Our target was the small subunit of an assimilatory nitrite reductase (NAD(P)H) from Pseudomonadota: MKDWTAVCSLDELPRLGARRVARARGMPVALFRTGDDRVFALLDRCPHKGGPLSQGIVYGDGVACPLHNQTISLADGHARAPDEGCTPTFACKLEDGRVWLDAEELAAKALDLQAPVAGPCAKAQA

Our starting binder was a nanobody of 126 residues: QVQLQESGGGLVMTGGSLRLSCAVSGRTLSVSDIAWFRQAPGKEREFVSGMKWGLGTTYSADSVKDRFTISRDKTKNTVYLQMNSLKPEDTAVYYCAALEEIVLGPVTEPEDYDYWGQGTQVTVSS

Co-folded model of the target and the binder:
Amino acid sequence: MKDWTAVCSLDELPRLGARRVARARGMPVALFRTGDDRVFALLDRCPHKGGPLSQGIVYGDGVACPLHNQTISLADGHARAPDEGCTPTFACKLEDGRVWLDAEELAAKALDLQAPVAGPCAKAQA
Amino acid sequence: QVQLQESGGGLVMTGGSLRLSCAVSGRTLSVSDIAWFRQAPGKEREFVSGMKWGLGTTYSADSVKDRFTISRDKTKNTVYLQMNSLKPEDTAVYYCAALEEIVLGPVTEPEDYDYWGQGTQVTVSS
């Protein structure tokens, strides 16, 4: 069961942009806002060489990595073909004008600094 | 840049009340937390009460949580500290501080805040 915690209001996220959420442990989480006001959360690390995805260019439902111009799908964290690699996702929702994340995931998910290795991603299970 | 201007300090009798104001200007959309700290002569700056600017949620030091209330007026970009049942030990310079990074949970350490006001003196007489 998810432990939803509000992390910011939607107005705090730039449209077609991102903002970082610091964690007590582990790398920051990047929150993204699409042009049609959907929200997504990924580890703030490009899967190929670790660049900060929060500084990337958001378009459609993806973000282009600022260091290597790879496009990462915001919904599942996977690099789009022909690129490979993935970045951990965090459960994220927009409700009542607020952006919510799962506090249990924030405390425990993707705490190590190991970068995702370039290569095929394992398909995420729900 | 973010600028902070405190006002509302003064001399008050024990048991009295004051309301401090902190006017926030500049890049106000970049502010995540706003908090009040205080510093009595010869002591370190200590946390009093804080708020998540966008969310409106608040947190306070145990020593003041029953007597002090932090609130905001988003239309005026102003944060207030309502201080009730004042005691001589509340005598201090009160500072408003702002943090740009989104951080989960309370942010109570002065070293974590990016911007500071000039302070307003509160003196509680016996």
């Amino acid at each position: 069961m998810k432990d939803w915690t509000a992390v910011c209001s939607l107005d705090e996220l730039p449209r077609l942009g991102a903002r970082r959420v610091a964690r007590a442990r582990g790398m920051p989480v990047a929150l993204f806002r699409t042009g049609d006001d959907r929200v997504f959360a990924l580890l703030d690390r490009c899967p190929h060489k670790g660049g900060p995805l929060s500084q990337g260019i958001v378009y459609g439902d993806g973000v282009a990595c600022p260091l290597h111009n790879q496009t990462i799908s915001l919904a599942d964290g996977h690099a789009r073909a022909p690129d490979e690699g993935c970045t951990p996702t965090f459960a994220c929702k927009l409700e009542d004008g607020r952006v919510w994340l799962d506090a249990e995931e924030l405390a425990a998910k993707a705490l190590d600094l190991q970068a995702p290795v370039a290569g095929p991603c394992a398909k995420a299970q729900a | 840049q973010v600028q902070l201007q405190e006002s509302g300090g003064g001399l008050v009798m024990t048991g009295g009340s004051l309301r401090l104001s902190c006017a926030v200007s500049g890049r106000t959309l970049s502010v995540s937390d706003i908090a009040w700290f205080r510093q009595a002569p010869g002591k370190e700056r200590e946390f009093v009460s804080g708020m998540k600017w966008g969310l409106g949620t608040t947190y306070s030091a145990d020593s003041v949580k029953d007597r002090f209330t932090i609130s905001r007026d988003k239309t005026k970009n102003t944060v207030y500290l309502q201080m009730n049942s004042l005691k001589p030990e509340d005598t201090a310079v009160y500072y408003c501080a702002a943090l740009e990074e989104i951080v989960l949970g309370p942010v109570t350490e002065p070293e974590d805040y990016d911007y500071w006001g000039q302070g307003t003196q509160v003196t509680v007489s016996s």

Let's begin with the site, numbering each chain sequentially rather than by an antibody scheme. The target's strands offered a hydrophobic patch around Val7, Cys8 and Val21, bordered by charged residues such as Glu12, Arg19 and Arg98. The nanobody met it with Leu55 from its CDR2 loop and Ile102 and Leu104 from CDR3, while the backbones of Ser30 and Glu100 hydrogen-bonded to the target's Arg19.

Each mutant was built on the best design so far, which I'll call the template, and compared with it. Nothing was measured: structures and binding effects alike were computational predictions.

The first mutation was Ile102→Phe, in CDR3. Taken alone, this mutant was predicted to bind more tightly than the starting design. Isoleucine had rested against the target's Cys8, Arg19 and Val21, pairing its backbone with Ala22. Phenylalanine kept all that, reached Val7, Glu12 and Leu13 as well, and extended the backbone pairing to the target's Arg20. The broad, flat ring probably filled a hollow that isoleucine had left partly empty. This became the template.

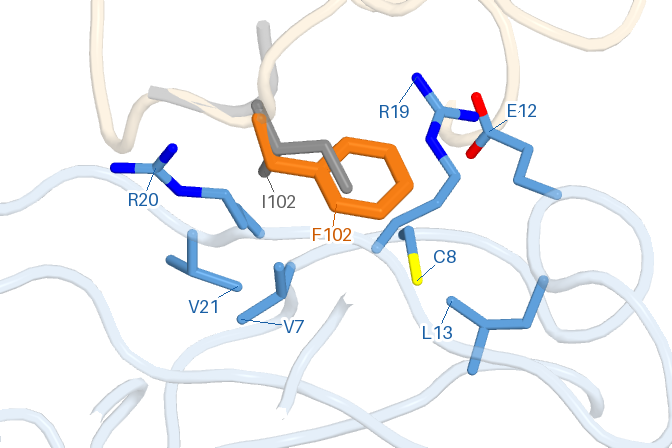
Ile102→Phe, with the old side chain in gray, the new one in orange, and target residues including Val7, Leu13 and Val21 in blue. Throughout, dashed lines are the polar contacts of just the one model drawn; only those that persist from model to model count as bonds in the text.

Next came Gly54→Asn + Leu55→Phe, in CDR2. Our model suggested that the pair greatly hindered recognition of the target. Gly54 had only grazed the target's Ser9 and Glu12, while Leu55 had lain against Ala6, Val7, Cys8 and Arg98. The mutant could not be placed reliably, so there were no new contacts to read. Crowding was a plausible cause, but neither mutation could be singled out.

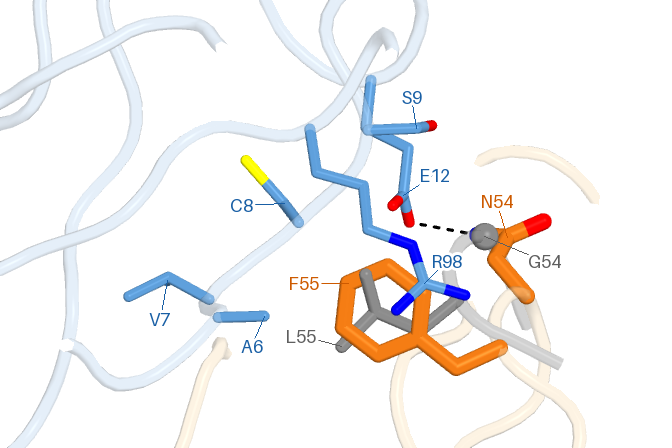
Gly54→Asn + Leu55→Phe, with the target's Ala6 through Ser9, Glu12 and Arg98.

Incorporating Glu100→Trp + Glu101→Trp + Val103→Leu into CDR3 was expected to reduce affinity. Position 100 kept its backbone hydrogen bond to the target's Arg19. Trp101 still touched the target's Arg20 and Ala22 and now reached Pro28, and Leu103 leaned on Ala22, which valine had scarcely met. These added contacts did not explain the setback, and the template stayed.

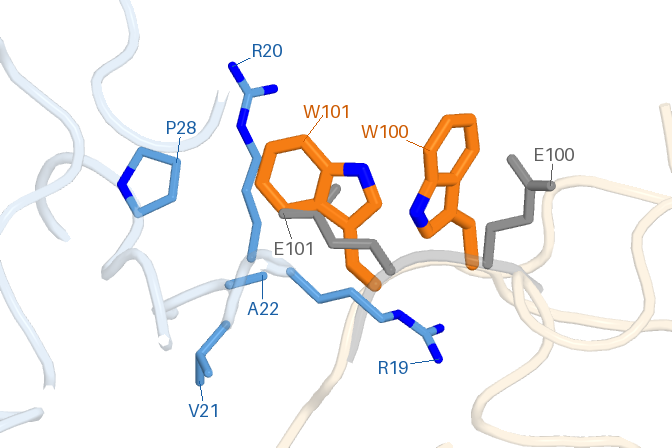
Glu100→Trp + Glu101→Trp beside the target's Arg19, Arg20, Ala22 and Pro28.

A conservative change in the binder's CDR3, Glu111→Asp, left predicted binding about as it was. Neither side chain made lasting contact with the target, so shortening it while keeping its charge presumably mattered little. The template was unchanged.

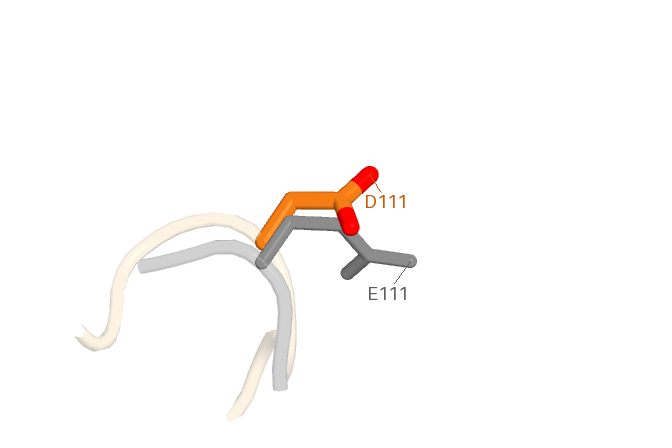
Glu111→Asp, with no target residue near enough to be drawn.

Against this target, the CDR1 mutant Ser30→Gln + Ser32→Tyr was computed to be a worse binder than the template. Where Ser32 had hardly reached the target, tyrosine lay against its Val7 and hydrogen-bonded to that residue's backbone. But binder positions 30 and 100 both lost their backbone bonds to the target's Arg19, and Phe102 lost touch with Val7. The new contact seemed to have come at the expense of more useful ones.

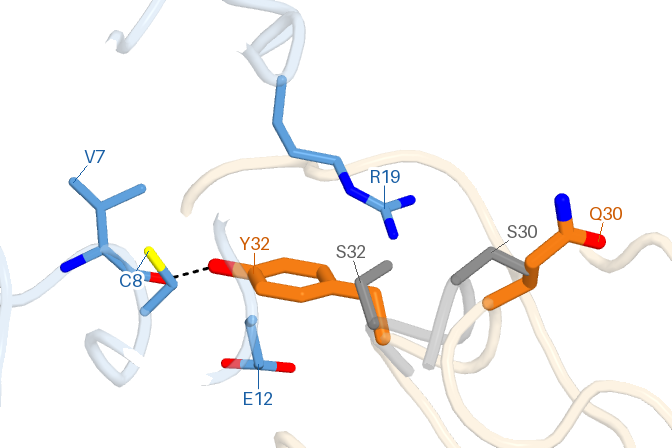
Ser30→Gln + Ser32→Tyr near the target's Val7, Cys8, Glu12 and Arg19.

Then came Val31→Pro + Asp33→Thr + Glu111→Asp. Taken as a whole, this mutant was predicted to bind more tightly than the template. Proline only brushed the target's Glu12 and Arg19, as valine had, and positions 33 and 111 made no steady contact. What changed was the binder's nearby Leu29, which gave up a backbone bond to Arg19 and settled against the target's Pro14.

Since Glu111→Asp alone had been neutral, the likelier source was the CDR1 pair, perhaps through a change in loop shape. All three mutations were carried forward.

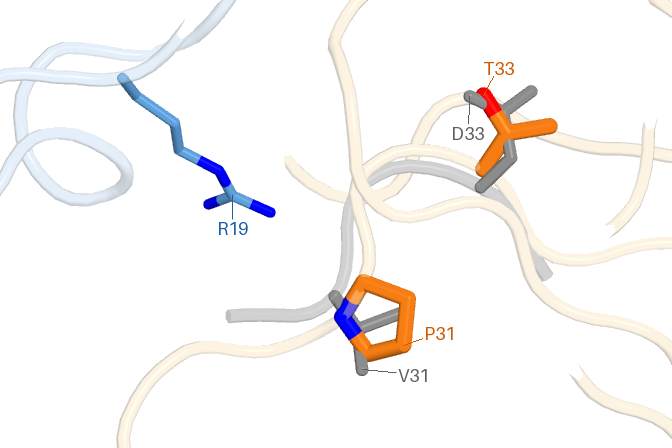
Val31→Pro + Asp33→Thr, with the target's Arg19.

For Pro31→Ile, our model suggested poorer recognition of the target. Isoleucine made only glancing contact with the target's Glu12, and the binder's Leu29 came away from the target's Pro14. Proline restricts the backbone, so it may have served to position its neighbors. It stayed in the template.

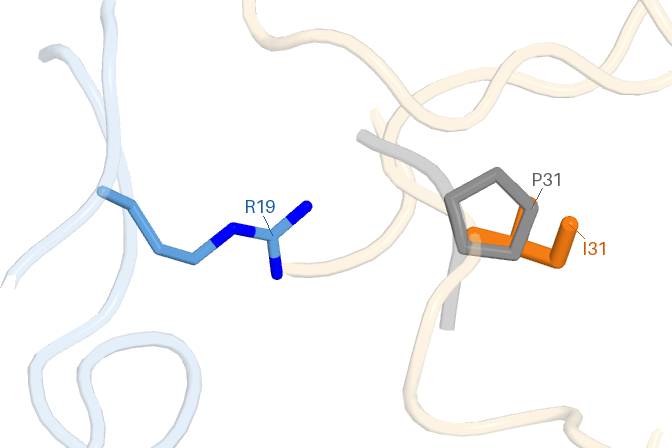
Pro31→Ile beside the target's Arg19.

Introducing Phe102→Glu was expected to reduce affinity sharply. The ring had been surrounded by the target's Val7, Cys8, Leu13 and Val21, and with glutamate no trustworthy arrangement of the complex emerged. Burying a negative charge in that greasy hollow, close to the target's Glu12, would probably have been costly.

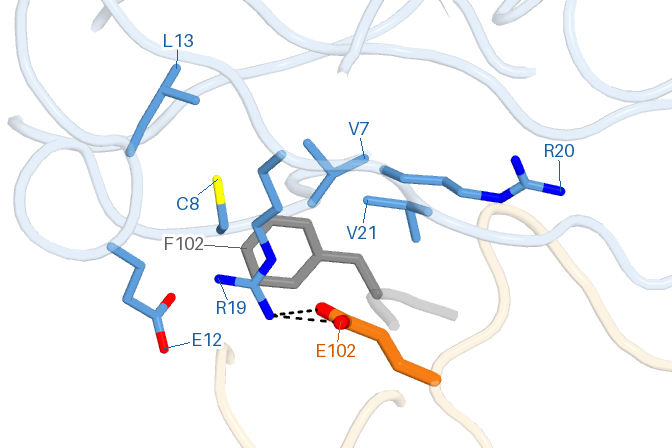
Phe102→Glu, with the target's Val7, Cys8, Glu12, Leu13 and Val21.

A trim in the binder's CDR2, Leu55→Val, weakened predicted binding. Valine held on to the target's Ala6, Cys8 and Arg98 and gained a backbone bond to Arg98, but it no longer reached Val7. Elsewhere, the binder's Leu29 and Ser30 let go of the target's Pro14 and Arg19, while Leu104 picked up the target's Val21, Ala22 and Arg23. The shorter side chain apparently let the whole binder sit differently.

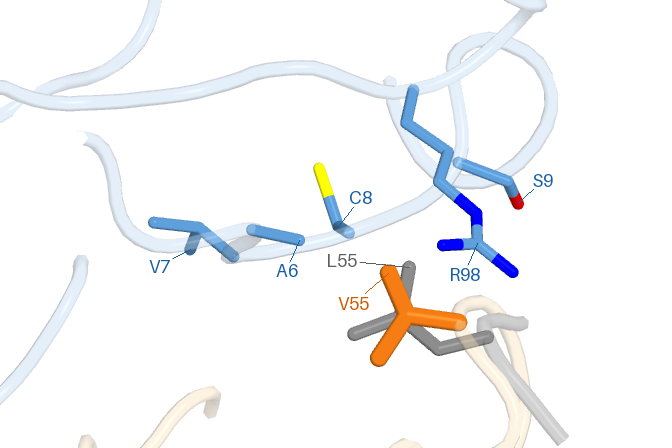
Leu55→Val against the target's Ala6, Val7, Cys8 and Arg98.

The Gly54→Phe + Phe102→Trp mutant was modelled as a far worse binder than the template. Phe54 leaned on the target's Glu12 but lacked the backbone bond that glycine made to it in this template. Trp102 lost the target's Val7 and the backbone pairing with Arg20, and the binder's Ser30 and Glu100 both released the target's Arg19. Excess bulk was a reasonable guess, at either position or both.

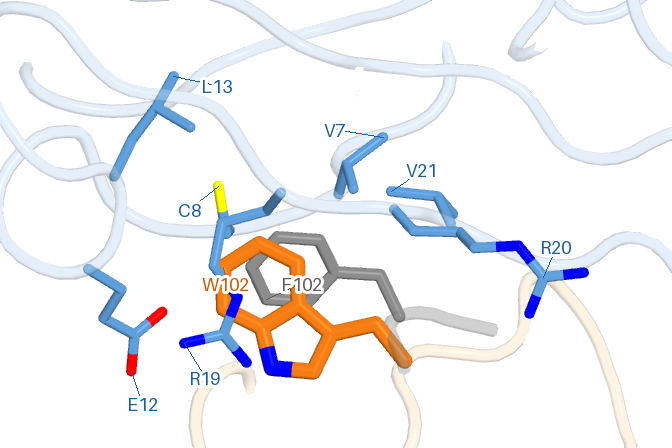
Phe102→Trp among the target's Val7, Cys8, Glu12, Arg19 and Val21.

Taken together, Gly54→Arg + Leu104→Met were predicted to make binding much looser. Arg54 formed a salt bridge with the target's Asp11, but the backbone bond to Glu12 was gone again. Leu104 had touched the target's Thr5, Val7, Ala103 and Leu106; methionine traded Thr5 and Ala103 for Val21, Ala22 and Arg23. CDR1 also lost its hold on the target's Pro14 and Arg19. A new salt bridge evidently could not make up for the combined disturbance.

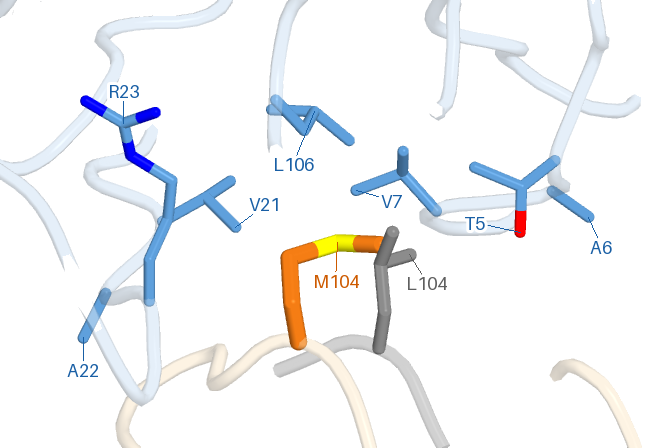
Leu104→Met, with the target's Thr5, Val7, Val21, Arg23 and Leu106.

Our model suggested that Leu55→Ala hindered recognition of the target. Of leucine's packing partners on the target, alanine kept only Ala6, although its backbone bonded to Arg98. The same CDR1 contacts disappeared as with valine, and the binder's Leu104 gained the same partners. That supported the idea that leucine's reach helped seat the binder.

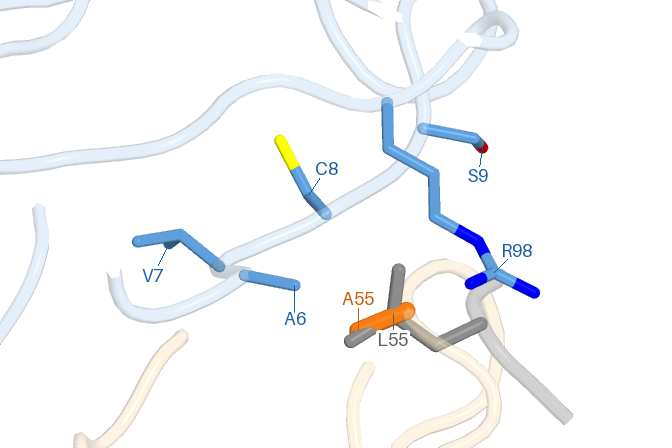
Leu55→Ala near the target's Ala6, Val7, Cys8 and Arg98.

Incorporating Leu55→Phe + Phe102→Ala was expected to lower affinity greatly. Phe55 kept leucine's partners and added the target's Ser9, though neighboring Gly54 lost its bond to the target's Glu12. Ala102 preserved the backbone pairing with the target's Arg20 and Ala22, but its side chain reached only Val21. The emptied hollow was a likely cost, though it could not be separated from the change in CDR2.

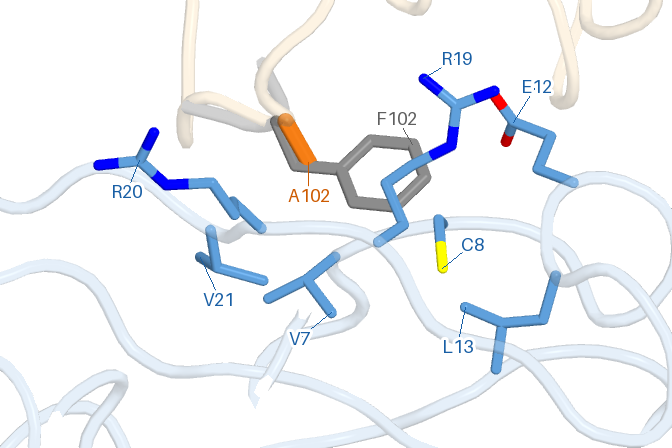
Phe102→Ala among the target's Val7, Leu13, Arg20 and Val21.

A single change in the binder, Phe102→Trp, weakened predicted binding severely. Tryptophan reached the target's Leu31, but lost Val7 and the backbone pairing with Arg20, and the binder's Leu29 and Ser30 again lost their partners. So tryptophan did harm even with Gly54 intact. Its larger ring probably could not fit without displacing the loops.

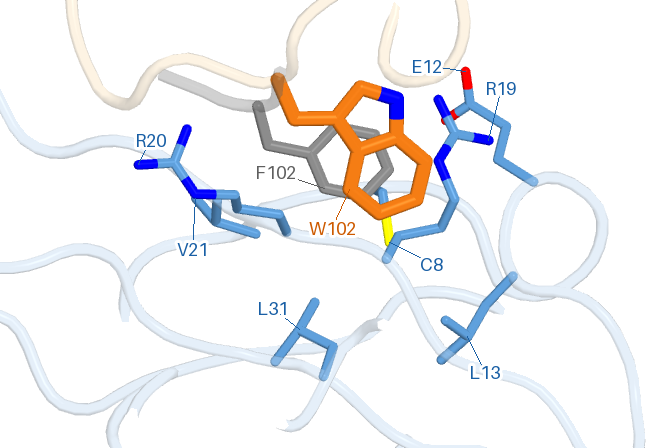
Phe102→Trp, with the target's Cys8, Leu13, Arg19, Val21 and Leu31.

The Glu100→Trp + Glu101→Ala mutant was computed to be a better binder than the template. Trp100 kept the backbone bond to the target's Arg19. Glu101 had lain against the target's Arg20 and Ala22, forming a salt bridge with Arg20, whereas alanine hardly touched either. The contacts therefore did not explain the gain.

Perhaps shedding two charges made the loop cheaper to pull out of water. But the earlier Glu100→Trp + Glu101→Trp + Val103→Leu mutant had also shed them and fared worse, so the neighboring residues or the different template presumably mattered. Trp100 and Ala101 entered the template together.

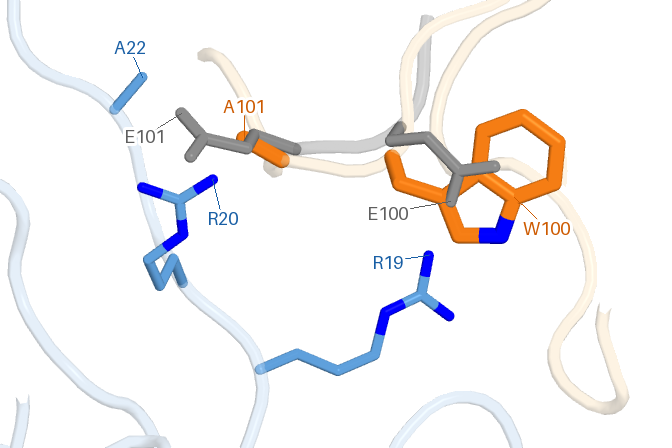
Glu100→Trp + Glu101→Ala beside the target's Arg19, Arg20 and Ala22.

Taken as a pair, Ser30→Asn + Phe102→Ile gave a mutant predicted to bind far less tightly than this template. Asn30 retained the backbone bond to the target's Arg19. Ile102 kept its backbone pairing but fell short of the target's Glu12 and Leu13, and the binder's Leu104 lost the target's Ala103. That fitted the earlier preference for phenylalanine, although Asn30 may have contributed.

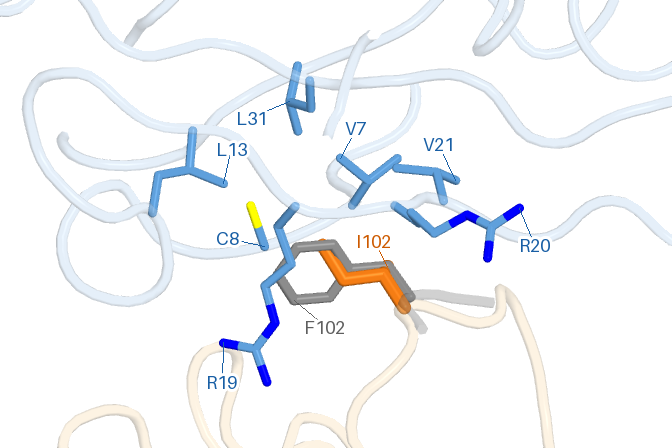
Phe102→Ile among the target's Val7, Cys8, Leu13, Arg19 and Val21.

Pro31→Ile then came up on the newer template, and our model suggested that it strongly hindered recognition. Either residue merely skimmed the target's Glu12 and Arg19, but with isoleucine the binder's Leu29 lost the target's Pro14 and Arg19. Once more, proline appeared to work indirectly by shaping CDR1, and it was retained.

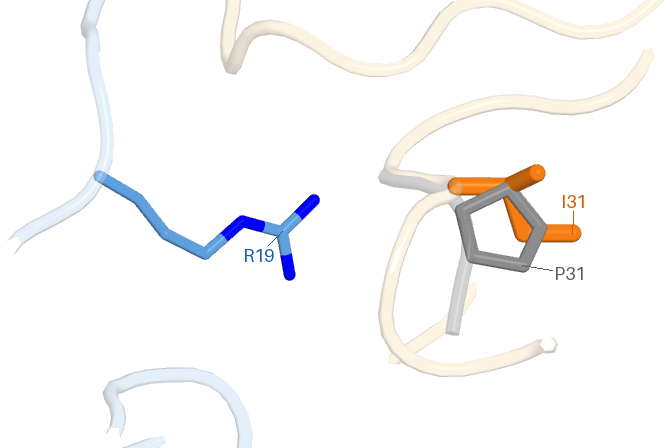
Pro31→Ile, with the target's Arg19.

That left the best design as the one carrying Val31→Pro + Asp33→Thr + Glu100→Trp + Glu101→Ala + Ile102→Phe + Glu111→Asp. It was predicted to bind far better than the start, with a confidently modelled interface. Here is its sequence: QVQLQESGGGLVMTGGSLRLSCAVSGRTLSPSTIAWFRQAPGKEREFVSGMKWGLGTTYSADSVKDRFTISRDKTKNTVYLQMNSLKPEDTAVYYCAALWAFVLGPVTEPDDYDYWGQGTQVTVSS

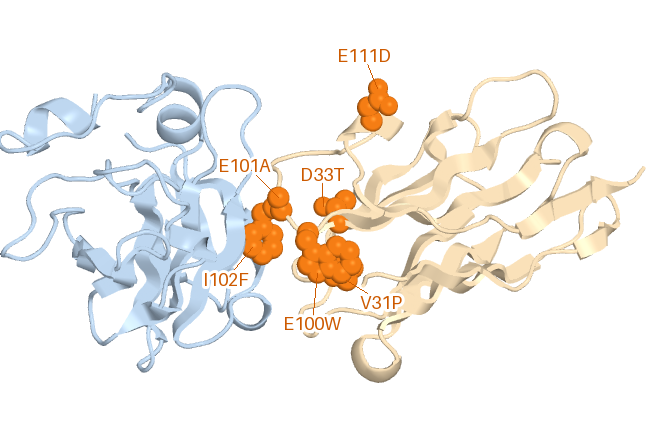
The final complex, with the target in pale blue, the binder in pale orange, and side chains that differ from the start as orange spheres.

So what did this target want from a binder? Above all, the predictions favored phenylalanine at 102, with its ring among the target's Val7, Cys8, Leu13 and Val21 and its backbone paired with Arg20 and Ala22. They favored leucine at 55, long enough to reach the target's Val7, and proline at 31, apparently to hold Leu29 against the target's Pro14. Trp100 with Ala101 was favored as a pair.

The best design also kept hydrophobic Leu104 against the target's Val7 and Leu106, and was edged with polar links: the backbones of Ser30 and Trp100 to the target's Arg19, Gly54 to its Glu12, and a salt bridge from framework Lys74 to its Asp11.

The predictions argued against smaller, larger or acidic side chains at 102 and shorter ones at 55. Every mutant that replaced Gly54 also fared badly, though that change was never tested alone. And they did not reward new contacts that came with the loss of CDR1's hold on the target's Pro14 or Arg19.